# Design review: a nanobody against a Bacillota RNA-binding protein

The nanobody covered two neighboring surfaces of its target, an RNA-binding protein from Bacillota. Its CDR2 loop ran along the target's N-terminal strand, while CDR3 lay over the end of a helix and the loop beyond it. All structures and binding changes described here came from a prediction model's assessment of each variant, and none was measured.

Target sequence: MIKLTSPYITLGQLLKLTDWIASGGEAKSAVKTLKILINGLPDDRRGRKIYPGDTVIIEDKTYSIGQ

Starting nanobody: EVQLVESGGGLVQPGGSLRLSCAASGRTLSDDTMAWYRQAPGKGRELVAGIFGDIAEEYADSVKGRFTISRDNAKNTLYLQMNSLRPEDTAVYYCAARDLSRKYGGLFRPESYQYWGQGTLVTVSS

Backbone model:
Amino acid sequence: MIKLTSPYITLGQLLKLTDWIASGGEAKSAVKTLKILINGLPDDRRGRKIYPGDTVIIEDKTYSIGQ
Amino acid sequence: EVQLVESGGGLVQPGGSLRLSCAASGRTLSDDTMAWYRQAPGKGRELVAGIFGDIAEEYADSVKGRFTISRDNAKNTLYLQMNSLRPEDTAVYYCAARDLSRKYGGLFRPESYQYWGQGTLVTVSS
Repeated sequence: MIKLTSPYITLGQLLKLTDWIASGGEAKSAVKTLKILINGLPDDRRGRKIYPGDTVIIEDKTYSIGQ
Repeated sequence: EVQLVESGGGLVQPGGSLRLSCAASGRTLSDDTMAWYRQAPGKGRELVAGIFGDIAEEYADSVKGRFTISRDNAKNTLYLQMNSLRPEDTAVYYCAARDLSRKYGGLFRPESYQYWGQGTLVTVSS
């Protein structure tokens, strides 16, 4: 479980935190190539805000977001 | 060059508390991902807790609610407050950090970290 200390985390930041990319600069291309579901719905926007209570699936890995 | 030095380990009874410190030198790591890992005898290193910038924290399920990670950027120091200690918390605790300029991952893989301390031993026993 990822505990936010900010109001939200963006999809690009989450990709870096979870080791899918090494830097924020890679996020623009990664969101177009990775299979990403936010609360069960496809999303490919690196600026997508993710809030406590959301569930993100990246490829075959599931991440629960809390606070 | 970045150097990390852990301190604060020792012998403590079950239910006790310890606060670990990791002093960083060489350059400021305020924007870097930092973490505490631990290694019990005969086991691999496992993530205990990590800080991702000023955005998020992650805790191992086994320490959630008992341990608190924090960072004092002015002192360039990472902390781990360990409460309600159990014998299974006995391990060498390592501070780890990575450079923001490097192409490394996030919190979960120890190979993503460039800098490691020497470790501080925590023994929880009667």

Numbering is sequential along each chain and follows no antibody scheme. Every mutation was in the binder, and each candidate was built from and compared with the reference, the best design up to that point.

## I55T+L107I

I55T+L107I was predicted to weaken binding greatly. Binder I55 had rested against target I9 and Q13, and binder L107 against target L17, and both made backbone hydrogen bonds. The candidate had no reliable pose. Threonine offers less nonpolar surface and isoleucine branches closer to the backbone, so either could have spoiled the fit.

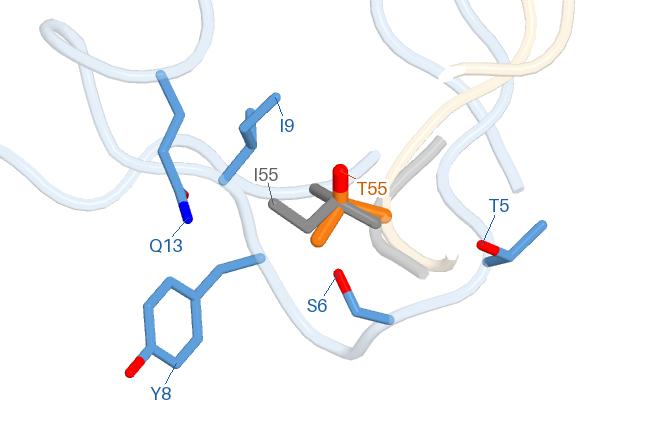
I55T beside target T5, S6, I9 and Q13, with the old side chain gray, the new one orange and target residues blue. Here and below, any dashes link polar atoms that lie close in one sampled model; the text counts only contacts that most of the models share.

## Y104H+R109K

In the modelled complex, Y104H+R109K bound less favorably than the reference. Binder Y104 had only grazed target A22, as binder R109 had target D19. The candidate could not be placed with confidence, and such light contacts did not explain the loss.

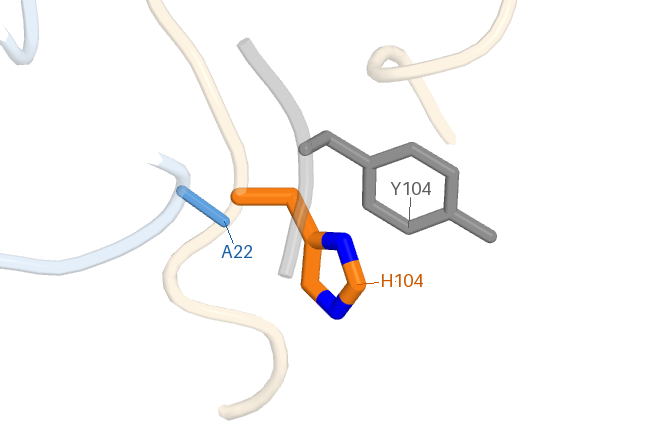
Y104H beside target A22.

## F52Y+L107V

F52Y+L107V was a probable impairment, and a large one. Binder F52 had lain across Q13, K16 and L17 of the target helix, sharing L17 with binder L107. No dependable pose emerged. The added hydroxyl may have been hard to bury, or valine may have been too short to maintain the packing.

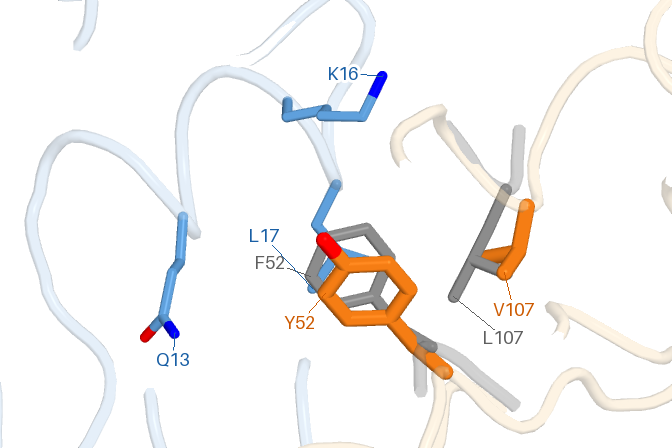
F52Y+L107V with target Q13, K16 and L17.

## D54N

D54N basically left predicted binding as it was, and was not kept. Aspartate and asparagine both hydrogen-bonded to target T5 through the binder backbone, which suggests that the negative charge contributed little.

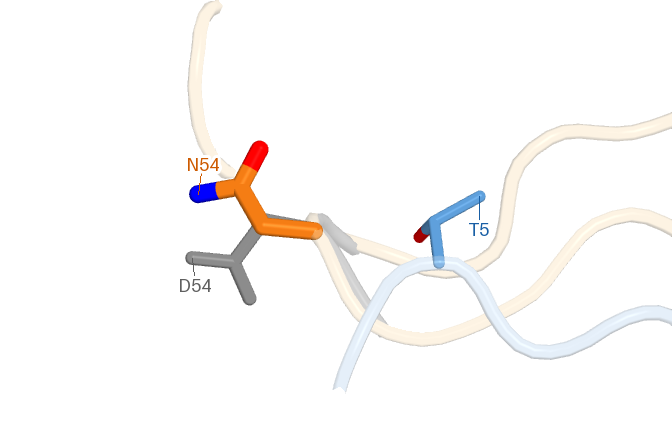
D54N beside target T5.

## E57I+G105F

E57I+G105F sharply weakened predicted binding. Binder E57 had paired its backbone with target K3 and leaned on target T5, while binder G105 skimmed target K16, D19, I21 and A22. With the new pose uncertain, losing the glutamate could not be separated from putting a ring where glycine had been.

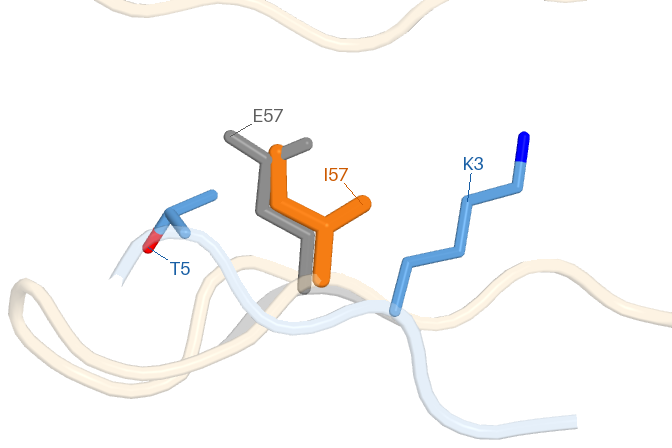
E57I with target K3 and T5.

## Y104F

The Y104F candidate was modelled to bind about as favorably as the reference, and was set aside. Phenylalanine settled against target A22, which tyrosine had only brushed. Neither the hydroxyl nor the closer contact appeared to matter much.

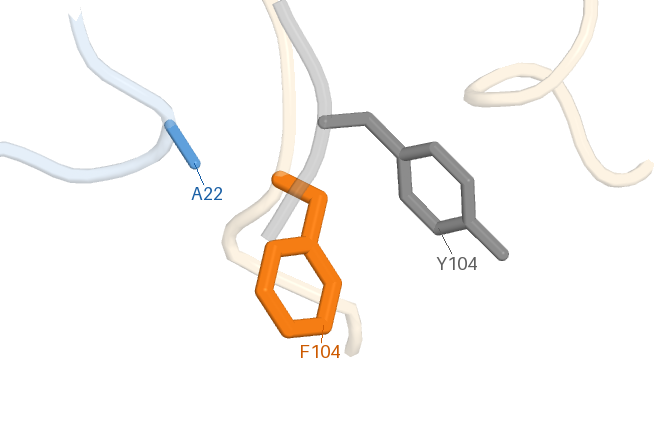
Y104F beside target A22.

## E57Y

For E57Y, the prediction was a severe impairment. Glutamate had met target K3 and T5, whereas tyrosine gave no trustworthy pose. Either residue can form a backbone hydrogen bond, so the side chain probably influenced whether this stretch could sit along the target strand.

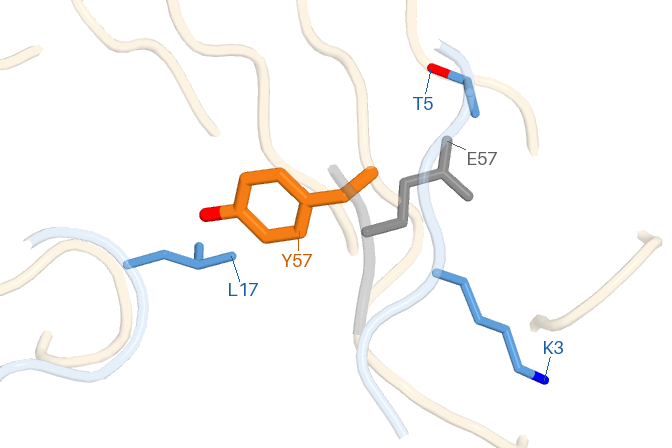
E57Y with target K3, T5 and L17.

## F52N

What F52N did was cut predicted binding steeply. The binder lost the ring that had covered target Q13, K16 and L17, and its placement became uncertain. A small polar amide was probably a poor partner for leucine and the aliphatic part of lysine.

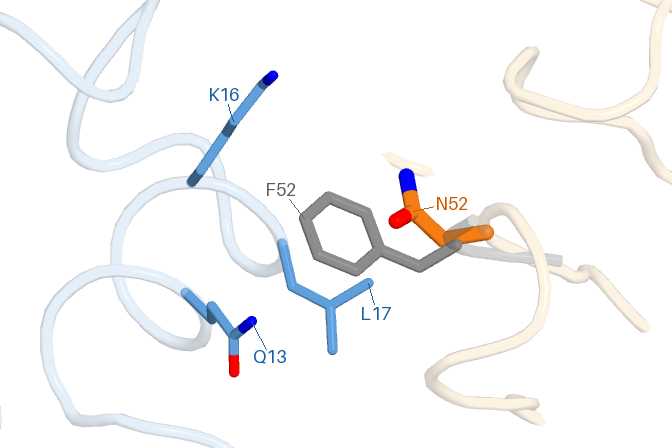
F52N with target Q13, K16 and L17.

## L100D+G106K

L100D+G106K weakened computed binding by a wide margin. Binder L100 had made no lasting target contact, but the backbone of binder G106 had hydrogen-bonded to target K16 and D19. That made G106K the likelier cause, although this pair could not establish it and yielded no reliable pose.

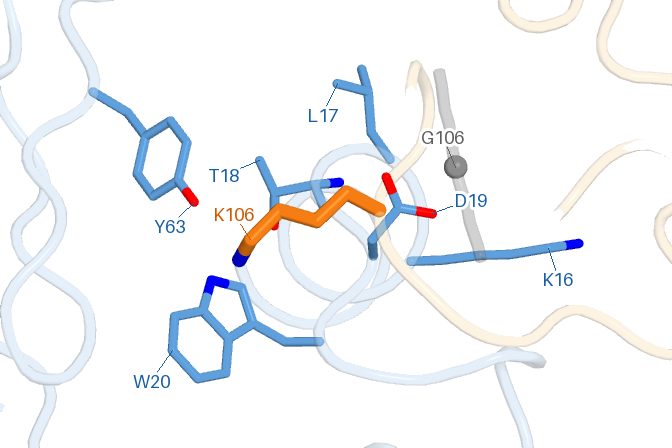
G106K laid onto the reference pose, near target K16, L17, T18 and D19.

## L107Y+S112R

In the predicted complex, L107Y+S112R bound far less favorably than the reference. Binder L107 had held target L17 by both packing and backbone pairing, while binder S112 had no steady partner. The new arrangement was unresolved. Tyrosine may have been too large for the leucine site, but an effect of the added arginine could not be excluded.

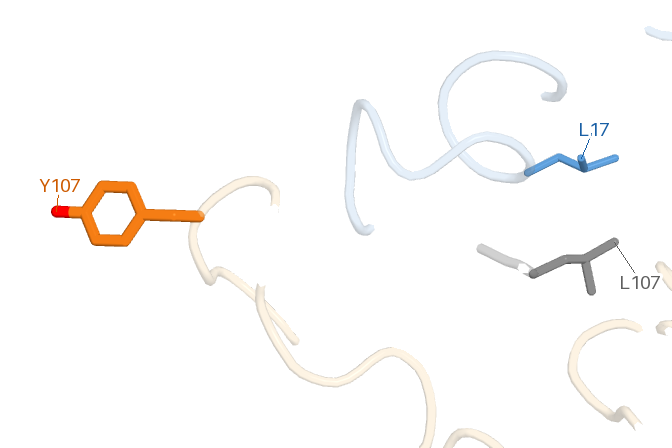
L107Y laid onto the reference pose, beside target L17.

## G106F

G106F came out as a probable major impairment. Glycine had brought the binder backbone up to target K16 and D19, and phenylalanine gave no convincing pose. Changing this position was thus enough on its own, perhaps because the close approach left no room for a ring.

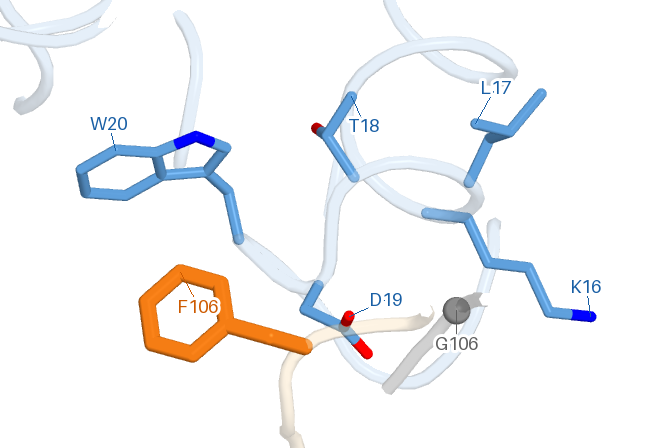
G106F laid onto the reference pose, among target K16, L17, T18, D19 and W20.

## G106R

The effect of G106R was to reduce predicted binding drastically. Arginine might in principle have paired with target D19, yet no dependable pose replaced the glycine's backbone contacts. Since flexible, charged side chains fared as badly as an aromatic one, the constraint was probably space or backbone shape.

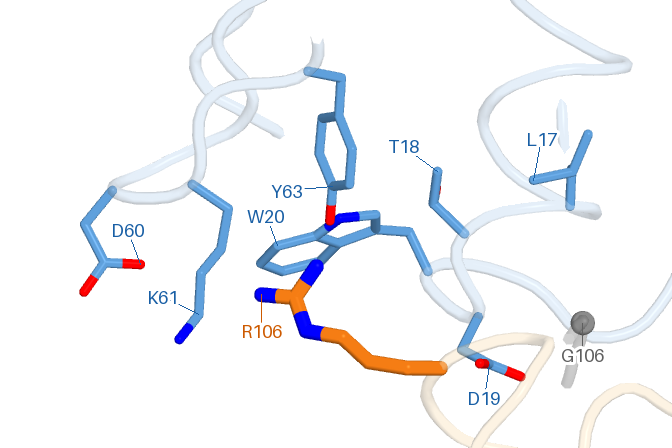
G106R laid onto the reference pose, near target D19, W20, D60, K61 and Y63.

## G105K

G105K was computed to weaken binding severely. Binder G105 had made only glancing contact with target K16 and the loop around target D19, and the lysine candidate could not be positioned reliably. Glycine may have mattered here mainly by letting CDR3 turn.

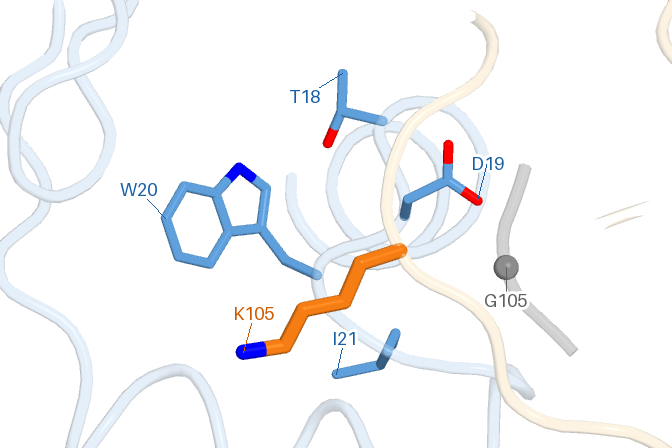
G105K laid onto the reference pose, near target T18, D19, W20 and I21.

## F108Y

In the modelled complex, F108Y bound more favorably than the reference, and it became the new reference. Phenylalanine had rested on target L17 and T18. Tyrosine lay against target T18 and D19 instead and kept the backbone hydrogen bond to D19. A more polar ring plausibly suited this threonine and aspartate, though no hydrogen bond from its hydroxyl was seen.

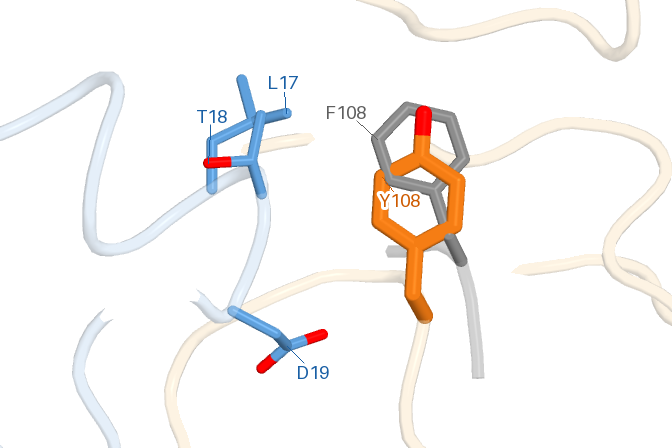
F108Y with target L17, T18 and D19.

## F52L

F52L, made on the F108Y reference, was a probable impairment of large size. Binder F52 had still covered target K16 and L17, and leucine gave no settled pose. Hydrophobicity alone therefore seemed insufficient, and the helix may have needed the breadth of a flat ring.

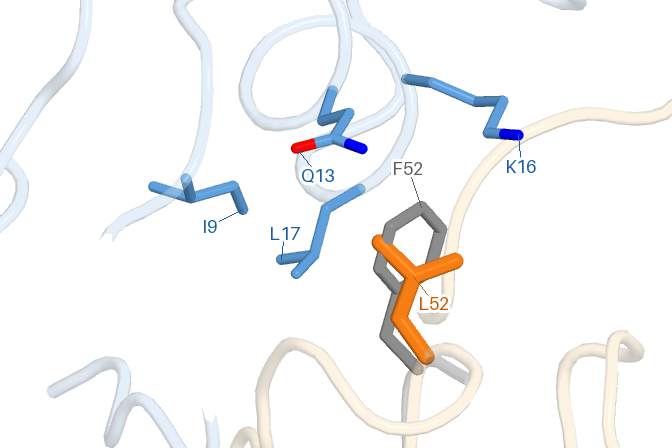
F52L with target I9, Q13, K16 and L17.

## K103G+G105Y

K103G+G105Y reduced predicted binding and was dropped. Binder K103 had packed against target S23 and paired with its backbone, whereas glycine made no stable contact. Binder Y105 only skimmed target K16, D19 and A22, adding little over glycine. Elsewhere, binder R109 lost the hydrogen bonds it made to target D19 in the reference, while binder E58 gained packing against target I2 and L17. The CDR3 losses apparently outweighed that gain, but neither mutation could be singled out.

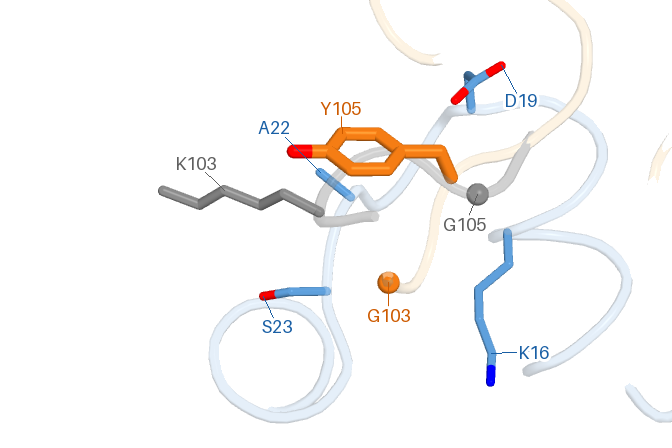
K103G+G105Y with target K16, D19, A22 and S23.

## A56W

A56W greatly weakened modelled binding. Binder A56 had sat against target L4, with its backbone hydrogen-bonded to target T5. Tryptophan produced no credible pose, possibly because its bulk held CDR2 away from the strand.

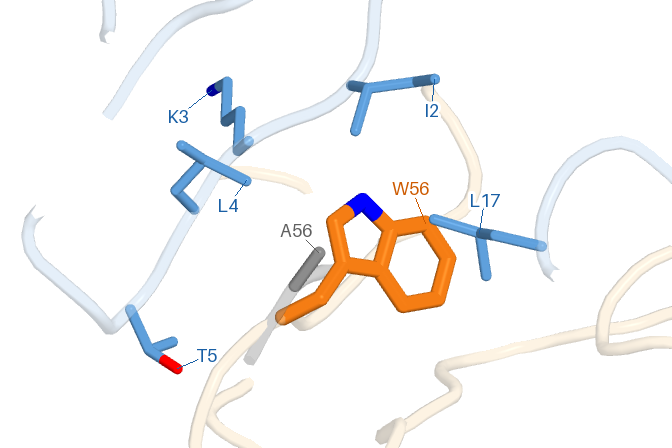
A56W with target I2, K3, L4, T5 and L17.

## E57A

The E57A candidate was predicted to bind far less favorably than the reference. Its pose was uncertain, where glutamate had lain along target K3 and T5. Crowding could not account for both alanine and tyrosine, so glutamate itself seemed important. Attraction to target K3 was one possibility, although no salt bridge was seen.

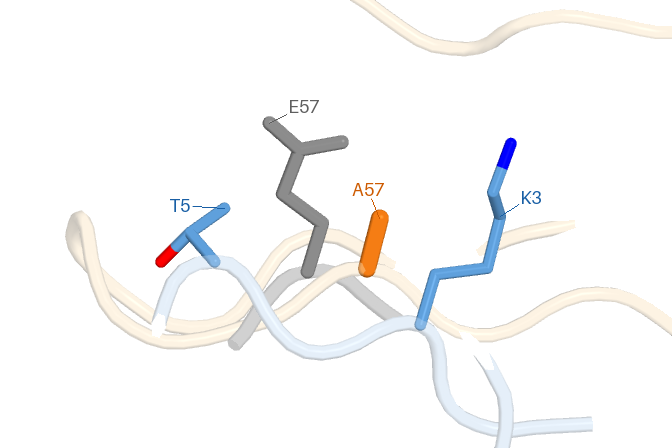
E57A with target K3 and T5.

## E58F+Y108H

E58F+Y108H was a probable improvement, and both mutations were kept. In the reference, binder E58 had only brushed target M1 and I2. Phenylalanine packed against target L17 instead, adding nonpolar contact with the helix. Binder H108 retained the tyrosine's contacts with target T18 and D19 and added a hydrogen bond to the backbone of target L17.

Binder Y59 also gained packing against target M1, and binder K103 a backbone hydrogen bond to target K16, while binder R109 lost its backbone hydrogen bond to target D19. Fuller engagement of target L17 was a plausible reason for the gain, but neither mutation was tested alone.

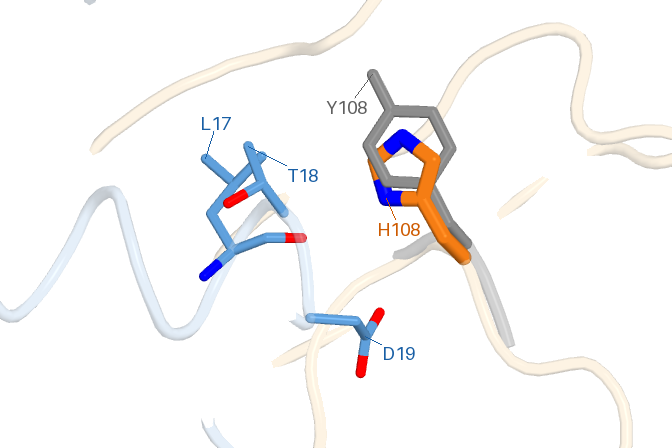
Y108H with target L17, T18 and D19.

## The resulting design

The best design carried E58F+F108H relative to the start, with position 108 having passed through tyrosine. It was predicted to bind far better than the starting nanobody, although confidence in its modelled interface was only moderate.

Final nanobody: EVQLVESGGGLVQPGGSLRLSCAASGRTLSDDTMAWYRQAPGKGRELVAGIFGDIAEFYADSVKGRFTISRDNAKNTLYLQMNSLRPEDTAVYYCAARDLSRKYGGLHRPESYQYWGQGTLVTVSS

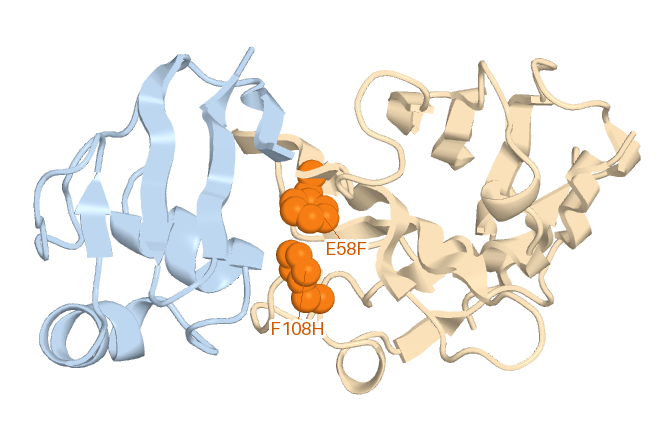
The whole final complex, with the target pale blue, the binder pale orange and the side chains of E58F+F108H as orange spheres.

## What this target wants from a binder

Along the target's N-terminal stretch, the predictions favored backbone pairing, from binder I55 to target T5 and S6, binder E57 to target K3, and binder Y59 to target M1. They supported keeping glutamate at binder position 57 and avoiding bulk at 56, while 54 accepted aspartate or asparagine. Binder I55 also looked worth keeping, though it was changed only in a pair.

On the helix, they favored nonpolar cover for target L17 from binder F52, F58 and L107. The case for an aromatic ring at 52 was firmest, since leucine and asparagine each cost heavily. The evidence for F58 and L107 came only from paired mutations.

Around target T18 and D19, they favored a polar aromatic residue at binder position 108, either tyrosine or, alongside F58, histidine. Binder position 104 accepted tyrosine or phenylalanine. Binder K103 and R109 were never changed alone, but both contacted the target in the final model, R109 through a salt bridge with D19. The clearest thing to avoid in CDR3 was a large side chain at 105 or 106, where the predictions preferred glycine in every comparison.